A minibinder on the strand edge of a Paenibacillus CheX-like domain

The surface covered by the binder comprised several β-strands, a short loop with two consecutive prolines, and one face of a neighbouring helix. It belonged to a chemotaxis phosphatase CheX-like domain-containing protein from Paenibacillus.

Target sequence: MKHIEANHLNTVLAGIEKVLVTHLGTTFRAGVPSIEQPYVNTENVSVMVGMTGDLRGEIILSMDDEVLKGIVSTMFGFRVDVMDDMGWSAFSEFGNWVGAACCTAFHEQELNTNITPPVIHEGKGSLRTSSKFVSIPVYTGELTIMAHISLGE

Starting binder, 64 residues: DKIEYIELTRDGDRLRLKIKVDGKTFRMFLPVKMKDDLIEALERLAKLVDGNKFSLKDIKKVLQ

Structure prediction before any mutation:
Amino acid sequence: MKHIEANHLNTVLAGIEKVLVTHLGTTFRAGVPSIEQPYVNTENVSVMVGMTGDLRGEIILSMDDEVLKGIVSTMFGFRVDVMDDMGWSAFSEFGNWVGAACCTAFHEQELNTNITPPVIHEGKGSLRTSSKFVSIPVYTGELTIMAHISLGE
Amino acid sequence: DKIEYIELTRDGDRLRLKIKVDGKTFRMFLPVKMKDDLIEALERLAKLVDGNKFSLKDIKKVLQ
């Protein structure tokens, strides 16, 4: 079975931290990782970003509606109570920001990667996977984002 | 498992894709010039949703 290298995991967490702290002006703390297979349990909404090149796989950020609306509200600079196409587009850009930050961090380690367009998923439940994922809670203030990471060469 | 609908909307040079499968909704936003990247992203999605549950051929036809 493949295992995610600790360095790859830490690099993705650094990318997430950069977006939360530098772009959104909030806080970052990582919780305890766990391994998930064959299902990744999702909250109300997720954004999925593929990685290609020297590393291949997926980064999935899953959260409830409160966190989603908090992110989008911060990006707009005003409160969003109901998601519309502009809100969903902003959430897609949040996914792009995380993916790009991760690629930049990997490039500093001489790993040349690219991201694929984010896929937004609505629906609390399970996503079936053929790959092993590492799941890590990411705390930002009182809110939680679940990061699900599967990357390898 | 069945695709309930696929909606592809063009707004200028942007594409918005919305797919509903088994009560789950998926969305993508990308520039029109990135059409090939959309196909690759949908192939990834099929793996995550269970690639045996719907055919990417139907989606590729819509994009052709």

Nothing here was measured; every structure and every outcome was computed. The starting binder could not be placed on the target with confidence. Each trial made substitutions in the parent, the best binder up to that point, and was compared with it.

The first trial was Leu48→Met, in the binder's helix, where the leucine had no assignable contacts. Computed binding was essentially unchanged, and the parent was kept. The more flexible methionine was not enough to define a binding mode.

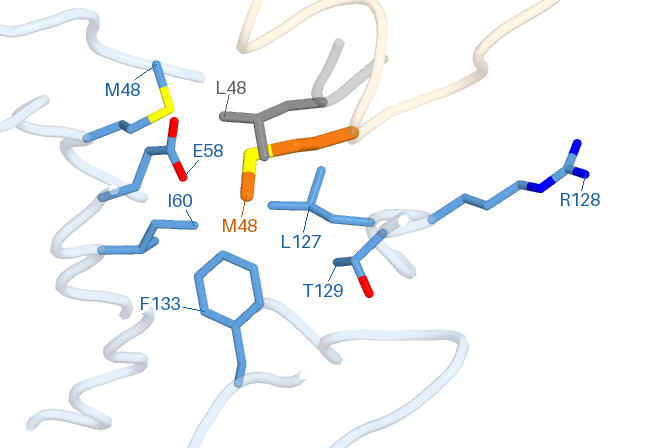
Leu48→Met near target Met48, Leu127 and Arg128, with the old side chain gray, the new one orange and target residues blue. Each close-up shows one of several predicted models, with close polar atoms joined by dashes; only those that persist from model to model count as bonds in the text.

Glu40→Leu replaced an acid in the same helix, likewise without known partners, by a hydrophobic residue. The variant scored below the parent and was dropped. Neither had a reliable placement, so contacts could not explain the difference.

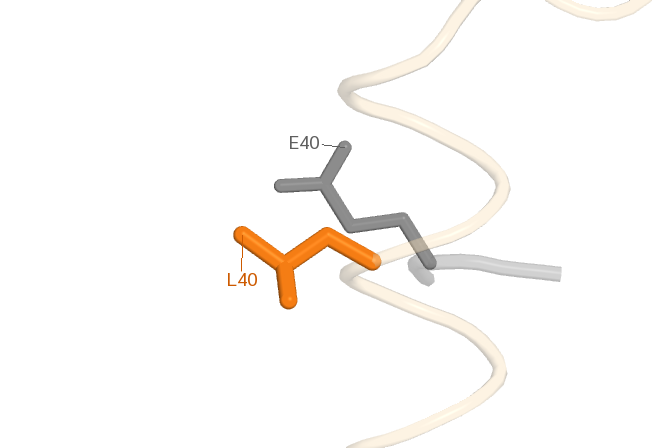
Glu40→Leu, with the old binder laid onto the new pose and no target residue near enough to draw.

Asp37→Glu + Leu48→Met altered two helix positions in the still unplaced parent. The pair was predicted to boost binding and was carried forward. A defined complex appeared, with Glu37 against target Pro117. Binder Met48 packed against the target's Met48 and Leu127, and its backbone formed a hydrogen bond with that of target Arg128. Since the methionine alone had made no difference, the longer acid probably contributed, by itself or in combination.

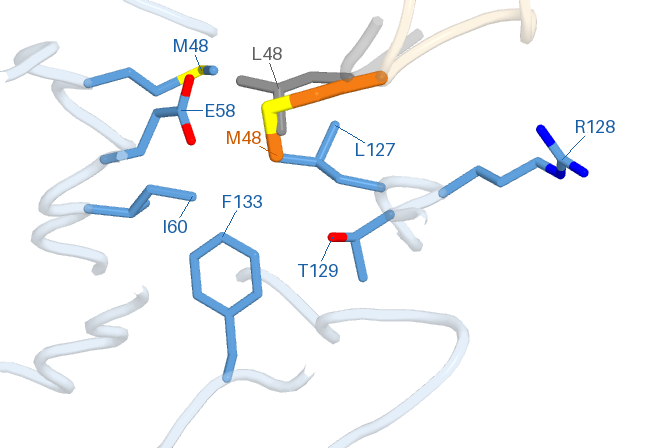
Leu48→Met among target Met48, Glu58, Ile60, Leu127 and Arg128.

Phe29→Ser removed a ring from the binder's third strand that had rested on Trp88, Ser89 and Ser92 of the target helix. Computed binding went down sharply, and the parent stayed. The complex was no longer well defined, presumably because a small polar side chain could not cover the surface beside the tryptophan.

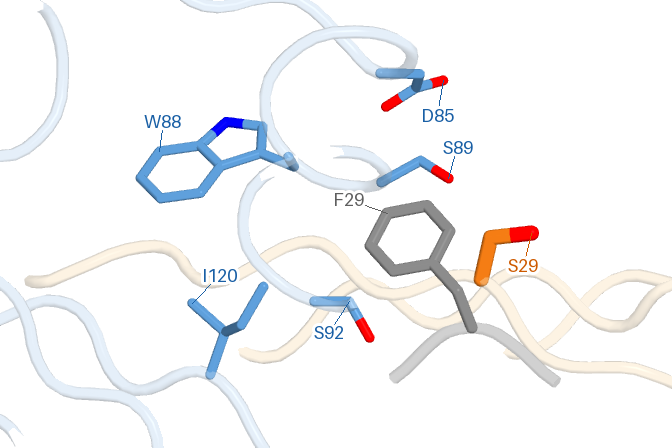
Phe29→Ser on the parent's pose, beside target Trp88, Ser89 and Ser92.

Phe29→Tyr + Leu45→Tyr added a hydroxyl to that ring and enlarged a helix residue that touched target Val119. This variant was far inferior by the score and was discarded. It had no dependable placement. Either tyrosine might have crowded the interface or buried an unpaired hydroxyl, but their effects could not be separated.

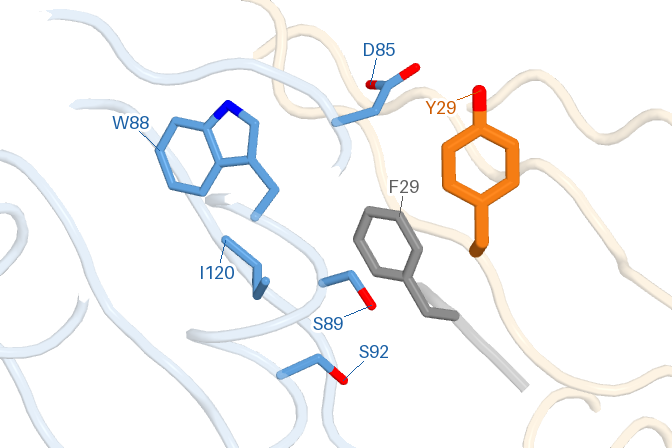
Phe29→Tyr on the parent's pose, beside target Trp88, Ser89 and Ser92.

Arg27→Tyr changed a third-strand residue with three roles. The arginine lay against target Trp88, formed a salt bridge with target Glu122, and made a backbone hydrogen bond to target Ile120. The substitution was computed to be unfavorable and was not kept. The binding mode became uncertain, which suggested that an aromatic ring could not make up for the lost charge.

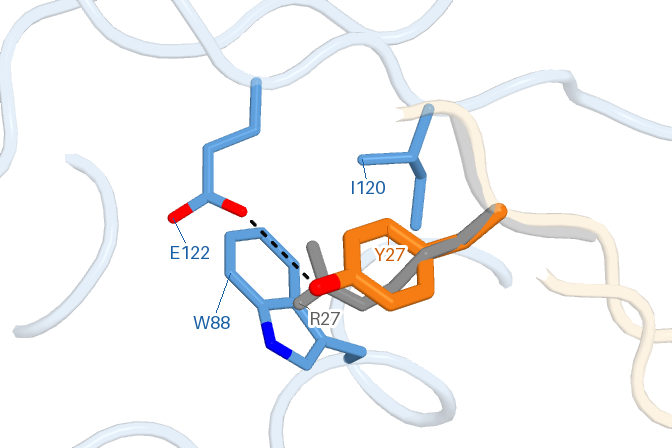
Arg27→Tyr with target Trp88, Ile120 and Glu122.

Arg27→Leu put an aliphatic side chain in the same place, beside target Trp88 and Glu122. It was predicted to diminish binding, so arginine remained. Again no firm placement emerged. Both replacements could in principle keep the backbone bond, so the likely loss was arginine's ability to lie along an indole ring while pairing with a carboxylate.

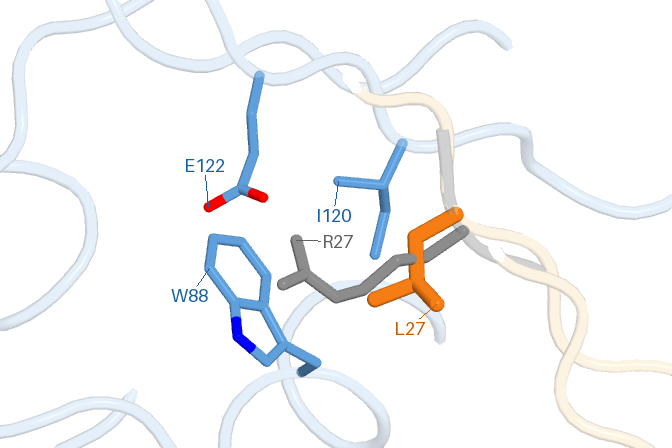
Arg27→Leu with target Trp88, Ile120 and Glu122.

Thr25→Ala + Met48→Leu changed a third-strand residue whose backbone bonded to target Glu122, and reverted the methionine that touched target Met48, Leu127 and Arg128. The pair scored far below the parent and was rejected. The binder lost its defined position. Alanine favors strands less than threonine does, and leucine has less reach than methionine; either could have been responsible.

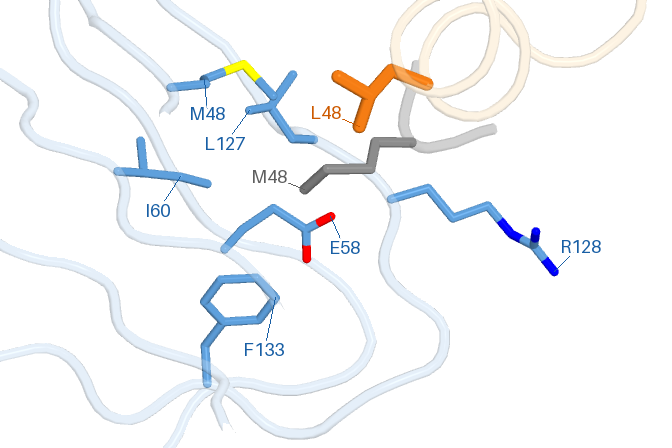
Met48→Leu on the parent's pose, among target Met48, Leu127 and Arg128.

Met28→Trp enlarged a third-strand side chain that packed against target Pro117 and Val119. Computed binding went down, and the methionine was retained. The variant could not be docked with confidence, perhaps because a rigid indole did not fit where a flexible chain had.

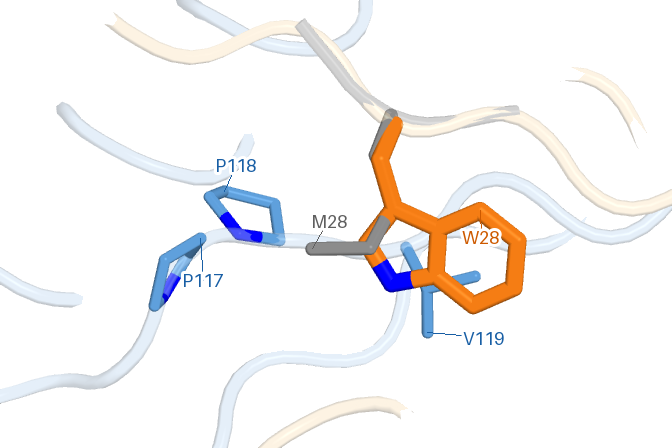
Met28→Trp beside target Pro117, Pro118 and Val119.

Lys24→Val + Met34→Gln replaced a third-strand lysine lying on target His121 and a loop methionine touching target Pro117. The variant was superior by the score and became the parent. Val24 kept the histidine contact, Gln34 had no persistent partner, and binder Phe29 now also reached target Ile120. Valine's preference for strands may have steadied the binding edge, although neither substitution was tested alone.

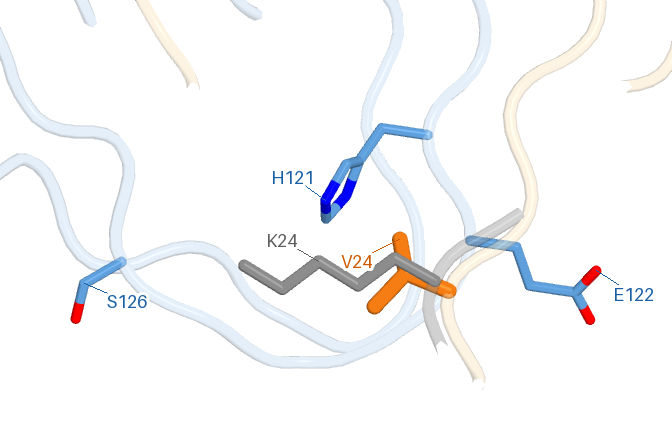
Lys24→Val near target His121, Glu122 and Ser126.

Leu45→Ala shortened a helix residue that by then packed against target Met48 and Val119. The substitution was computed to be favorable and was adopted. Alanine kept both contacts, and binder Val49 came to rest on target His121. The leucine may have been too bulky to let the helix settle against the target.

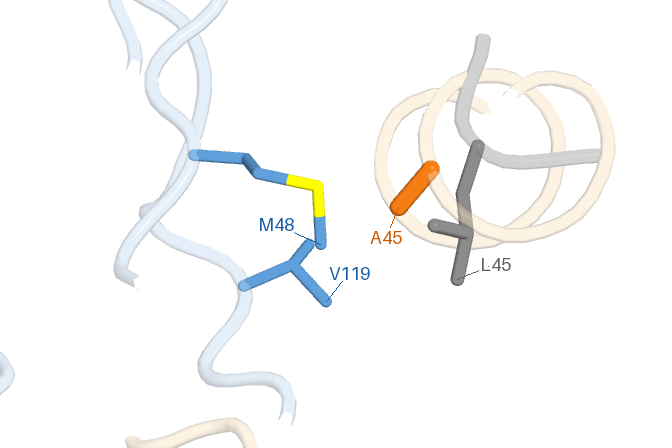
Leu45→Ala with target Met48 and Val119.

Ala45→Val restored some bulk at that position, still facing target Met48 and Val119. Computed binding went up, and valine was carried forward. Both contacts persisted, although binder Val49 no longer packed on target His121. With valine ahead of alanine and alanine ahead of leucine, the site appeared to suit a compact side chain that filled the space without projecting far.

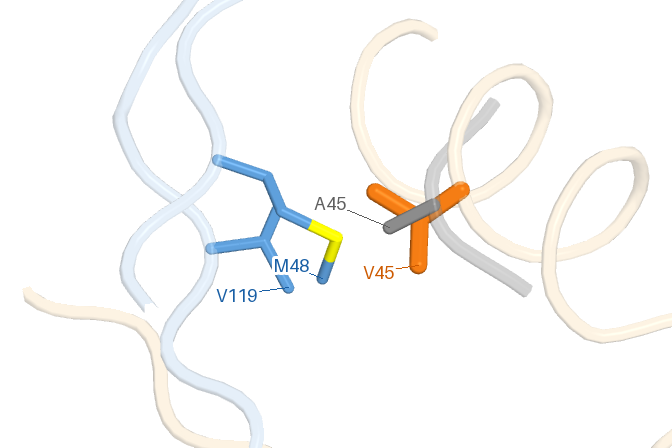
Ala45→Val with target Met48 and Val119.

Met28→Gln exchanged the methionine on target Pro117 and Val119 for a polar residue of similar length. The variant scored far below the parent and was set aside. No trustworthy complex remained. An amide would probably give up water poorly against proline and valine side chains, which offer no hydrogen bonds in return.

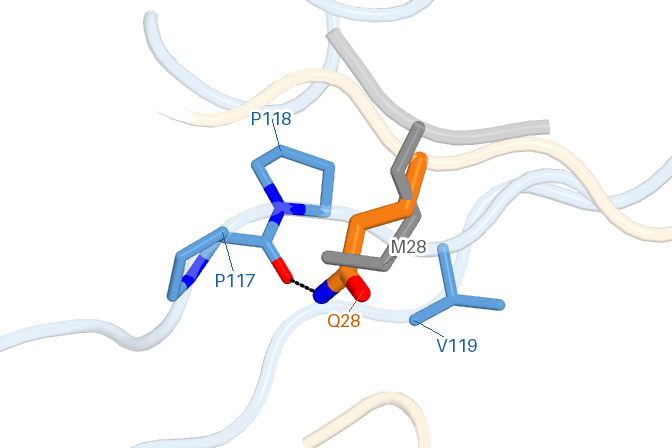
Met28→Gln beside target Pro117, Pro118 and Val119.

Met28→Gln + Val49→Asp combined that substitution with an acid in place of a loop valine that grazed target His121 and Leu127. The pair was predicted to diminish binding greatly, leaving the parent in place. The binder's position was again unresolved. Glutamine alone had done much the same, so little could be learned about the aspartate.

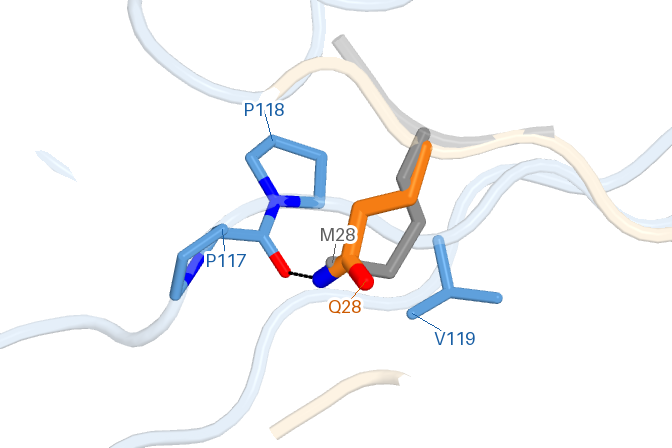
Met28→Gln, from the double variant, beside target Pro117, Pro118 and Val119.

Leu8→Phe + Leu38→Met + Ile39→Leu altered one residue in the binder's first strand and two in its helix, none in regular contact with the target. The variant scored above the parent and replaced it. Met38 just brushed target Pro117, while the other two still had no partner. The contacts did not explain the gain; better packing within the binder was one possibility.

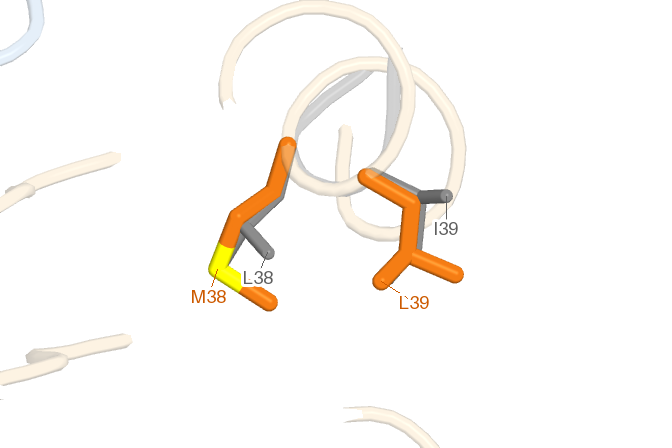
Leu38→Met and Ile39→Leu, with no target residue near enough to draw.

Lys18→Arg + Met28→Gln + Asp50→Val changed a second-strand lysine without target contacts, the methionine on target Pro117 and Val119, and a loop aspartate that skimmed target Ser126. Computed binding went down steeply, and none was kept. Gln28 touched only Val119 of the target, and Arg18 and Val50 had no lasting contacts. Binder Met48 shifted from target Glu58 toward target Met48 and Phe133, and binder Ala41 met target Pro117. Binder Arg14 lost its salt bridge to target Glu93, and binder Val24 left target His121. The interface seemed to have rearranged, through no single identifiable substitution.

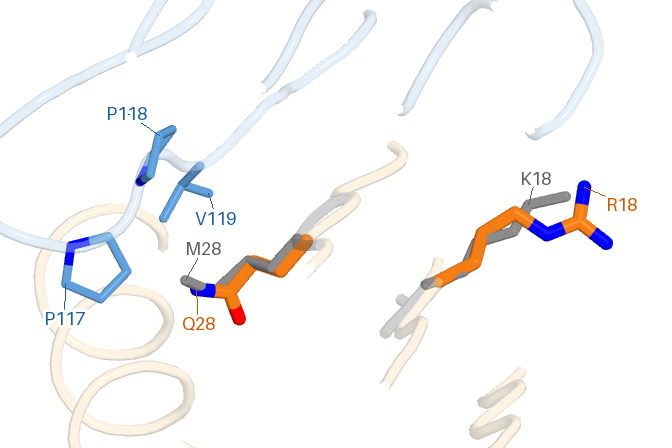
Met28→Gln and Lys18→Arg, with target Pro117, Pro118 and Val119.

Met28→Gln was then made alone in this newer parent, where the methionine still lay on target Pro117 and Val119. It was inferior by the score, though less severely than before, and was not adopted. This time the complex stayed defined. Glutamine retained the valine contact but lost the proline, while binder Met48 gained a contact with target Ile60. The result supported the inference that this patch preferred a nonpolar partner.

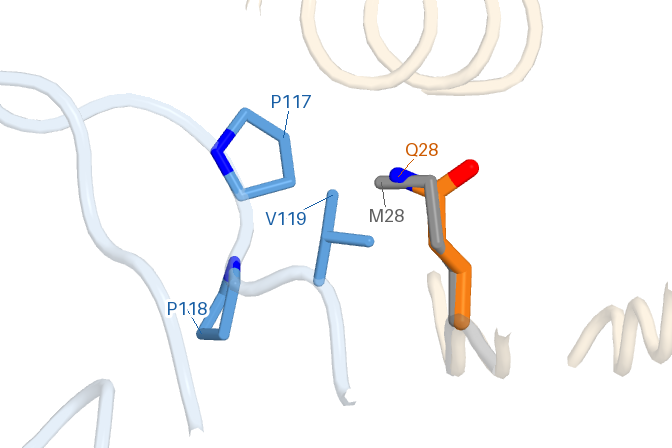
Met28→Gln, as a single substitution, beside target Pro117, Pro118 and Val119.

Phe26→Lys + Glu37→Tyr + Ala41→Val changed a third-strand ring lying on target His121, the helix glutamate on target Pro117, and a helix alanine lightly touching target Thr116, Pro117 and Val119. The combination was computed to be strongly unfavorable and was dropped. It yielded no convincing placement. Loss of the aromatic contact or crowding near the proline could each have accounted for this.

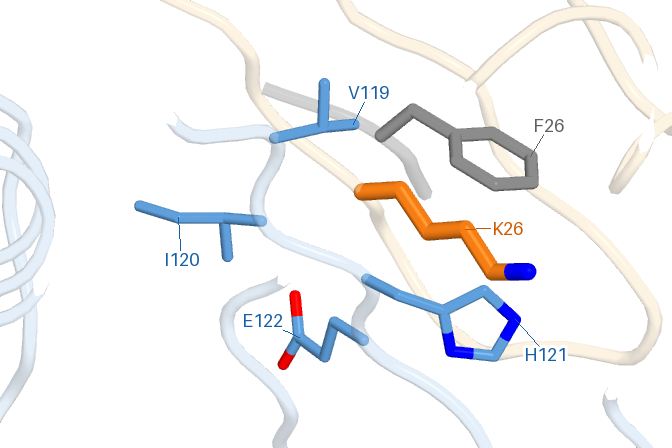
Phe26→Lys on the parent's pose, near target Val119, Ile120, His121 and Glu122.

Gly51→Asp gave a side chain to a loop residue that had no consistent target contact. It was predicted to diminish binding greatly, and glycine stayed. The aspartate did form a salt bridge with target Arg128, but binder Met48 lost its packing against that arginine. The new ion pair may have drawn the arginine away, or the loop may have needed glycine's backbone freedom.

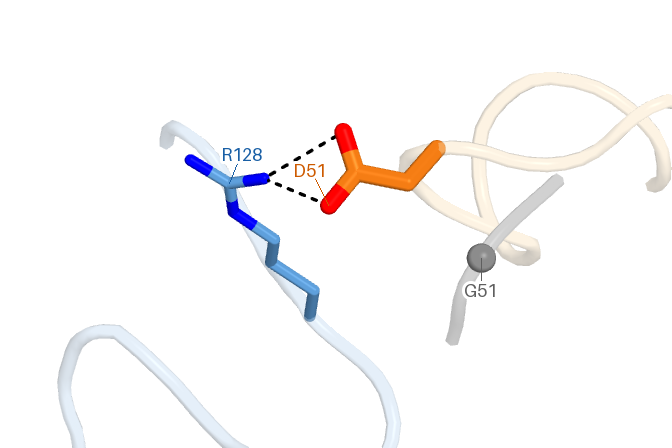
Gly51→Asp with target Arg128.

The best design was the one from the fifteenth trial. It differed from the start by Leu8→Phe + Lys24→Val + Met34→Gln + Asp37→Glu + Leu38→Met + Ile39→Leu + Leu45→Val + Leu48→Met, scored far above it, and had a confidently predicted interface.

Final binder: DKIEYIEFTRDGDRLRLKIKVDGVTFRMFLPVKQKDEMLEALERVAKMVDGNKFSLKDIKKVLQ

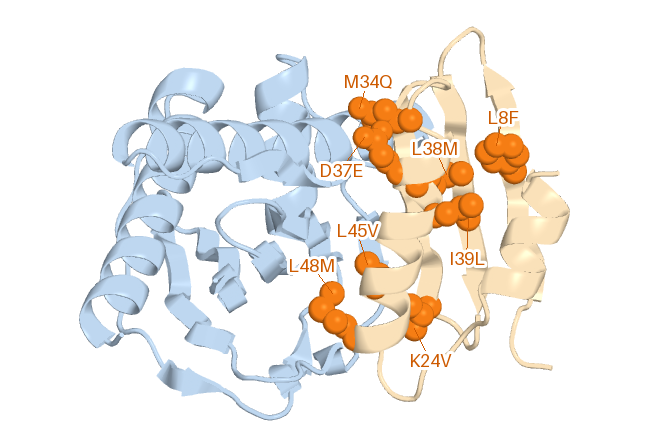
The whole final complex, with the target pale blue, the binder pale orange and side chains that differ from the start as orange spheres.

The predictions favored a binder that laid a strand along the target's edge, with backbone hydrogen bonds from binder Thr25 and Arg27 to target Glu122 and Ile120. That strand was best served by arginine at 27, between target Trp88 and Glu122; a flexible nonpolar residue at 28, on target Pro117 and Val119; and phenylalanine at 29, against the target helix. Binder Val24 and Phe26 covered target His121, and binder Leu30 touched target Pro117.

In the helix, the predictions favored compact valine at 45, against target Met48 and Val119, and the pairing of Glu37 on target Pro117 with methionine at 48, on target Glu58 and Arg128. Binder Arg14, Arg16 and Arg44 formed modelled salt bridges with target Glu93, Asp85 and Glu58, respectively, although those binder positions were never varied.

The predictions argued against tyrosine or leucine at binder position 27, polar or very bulky residues at 28, a small polar residue at 29, and aspartate in place of Gly51, even though it added a salt bridge.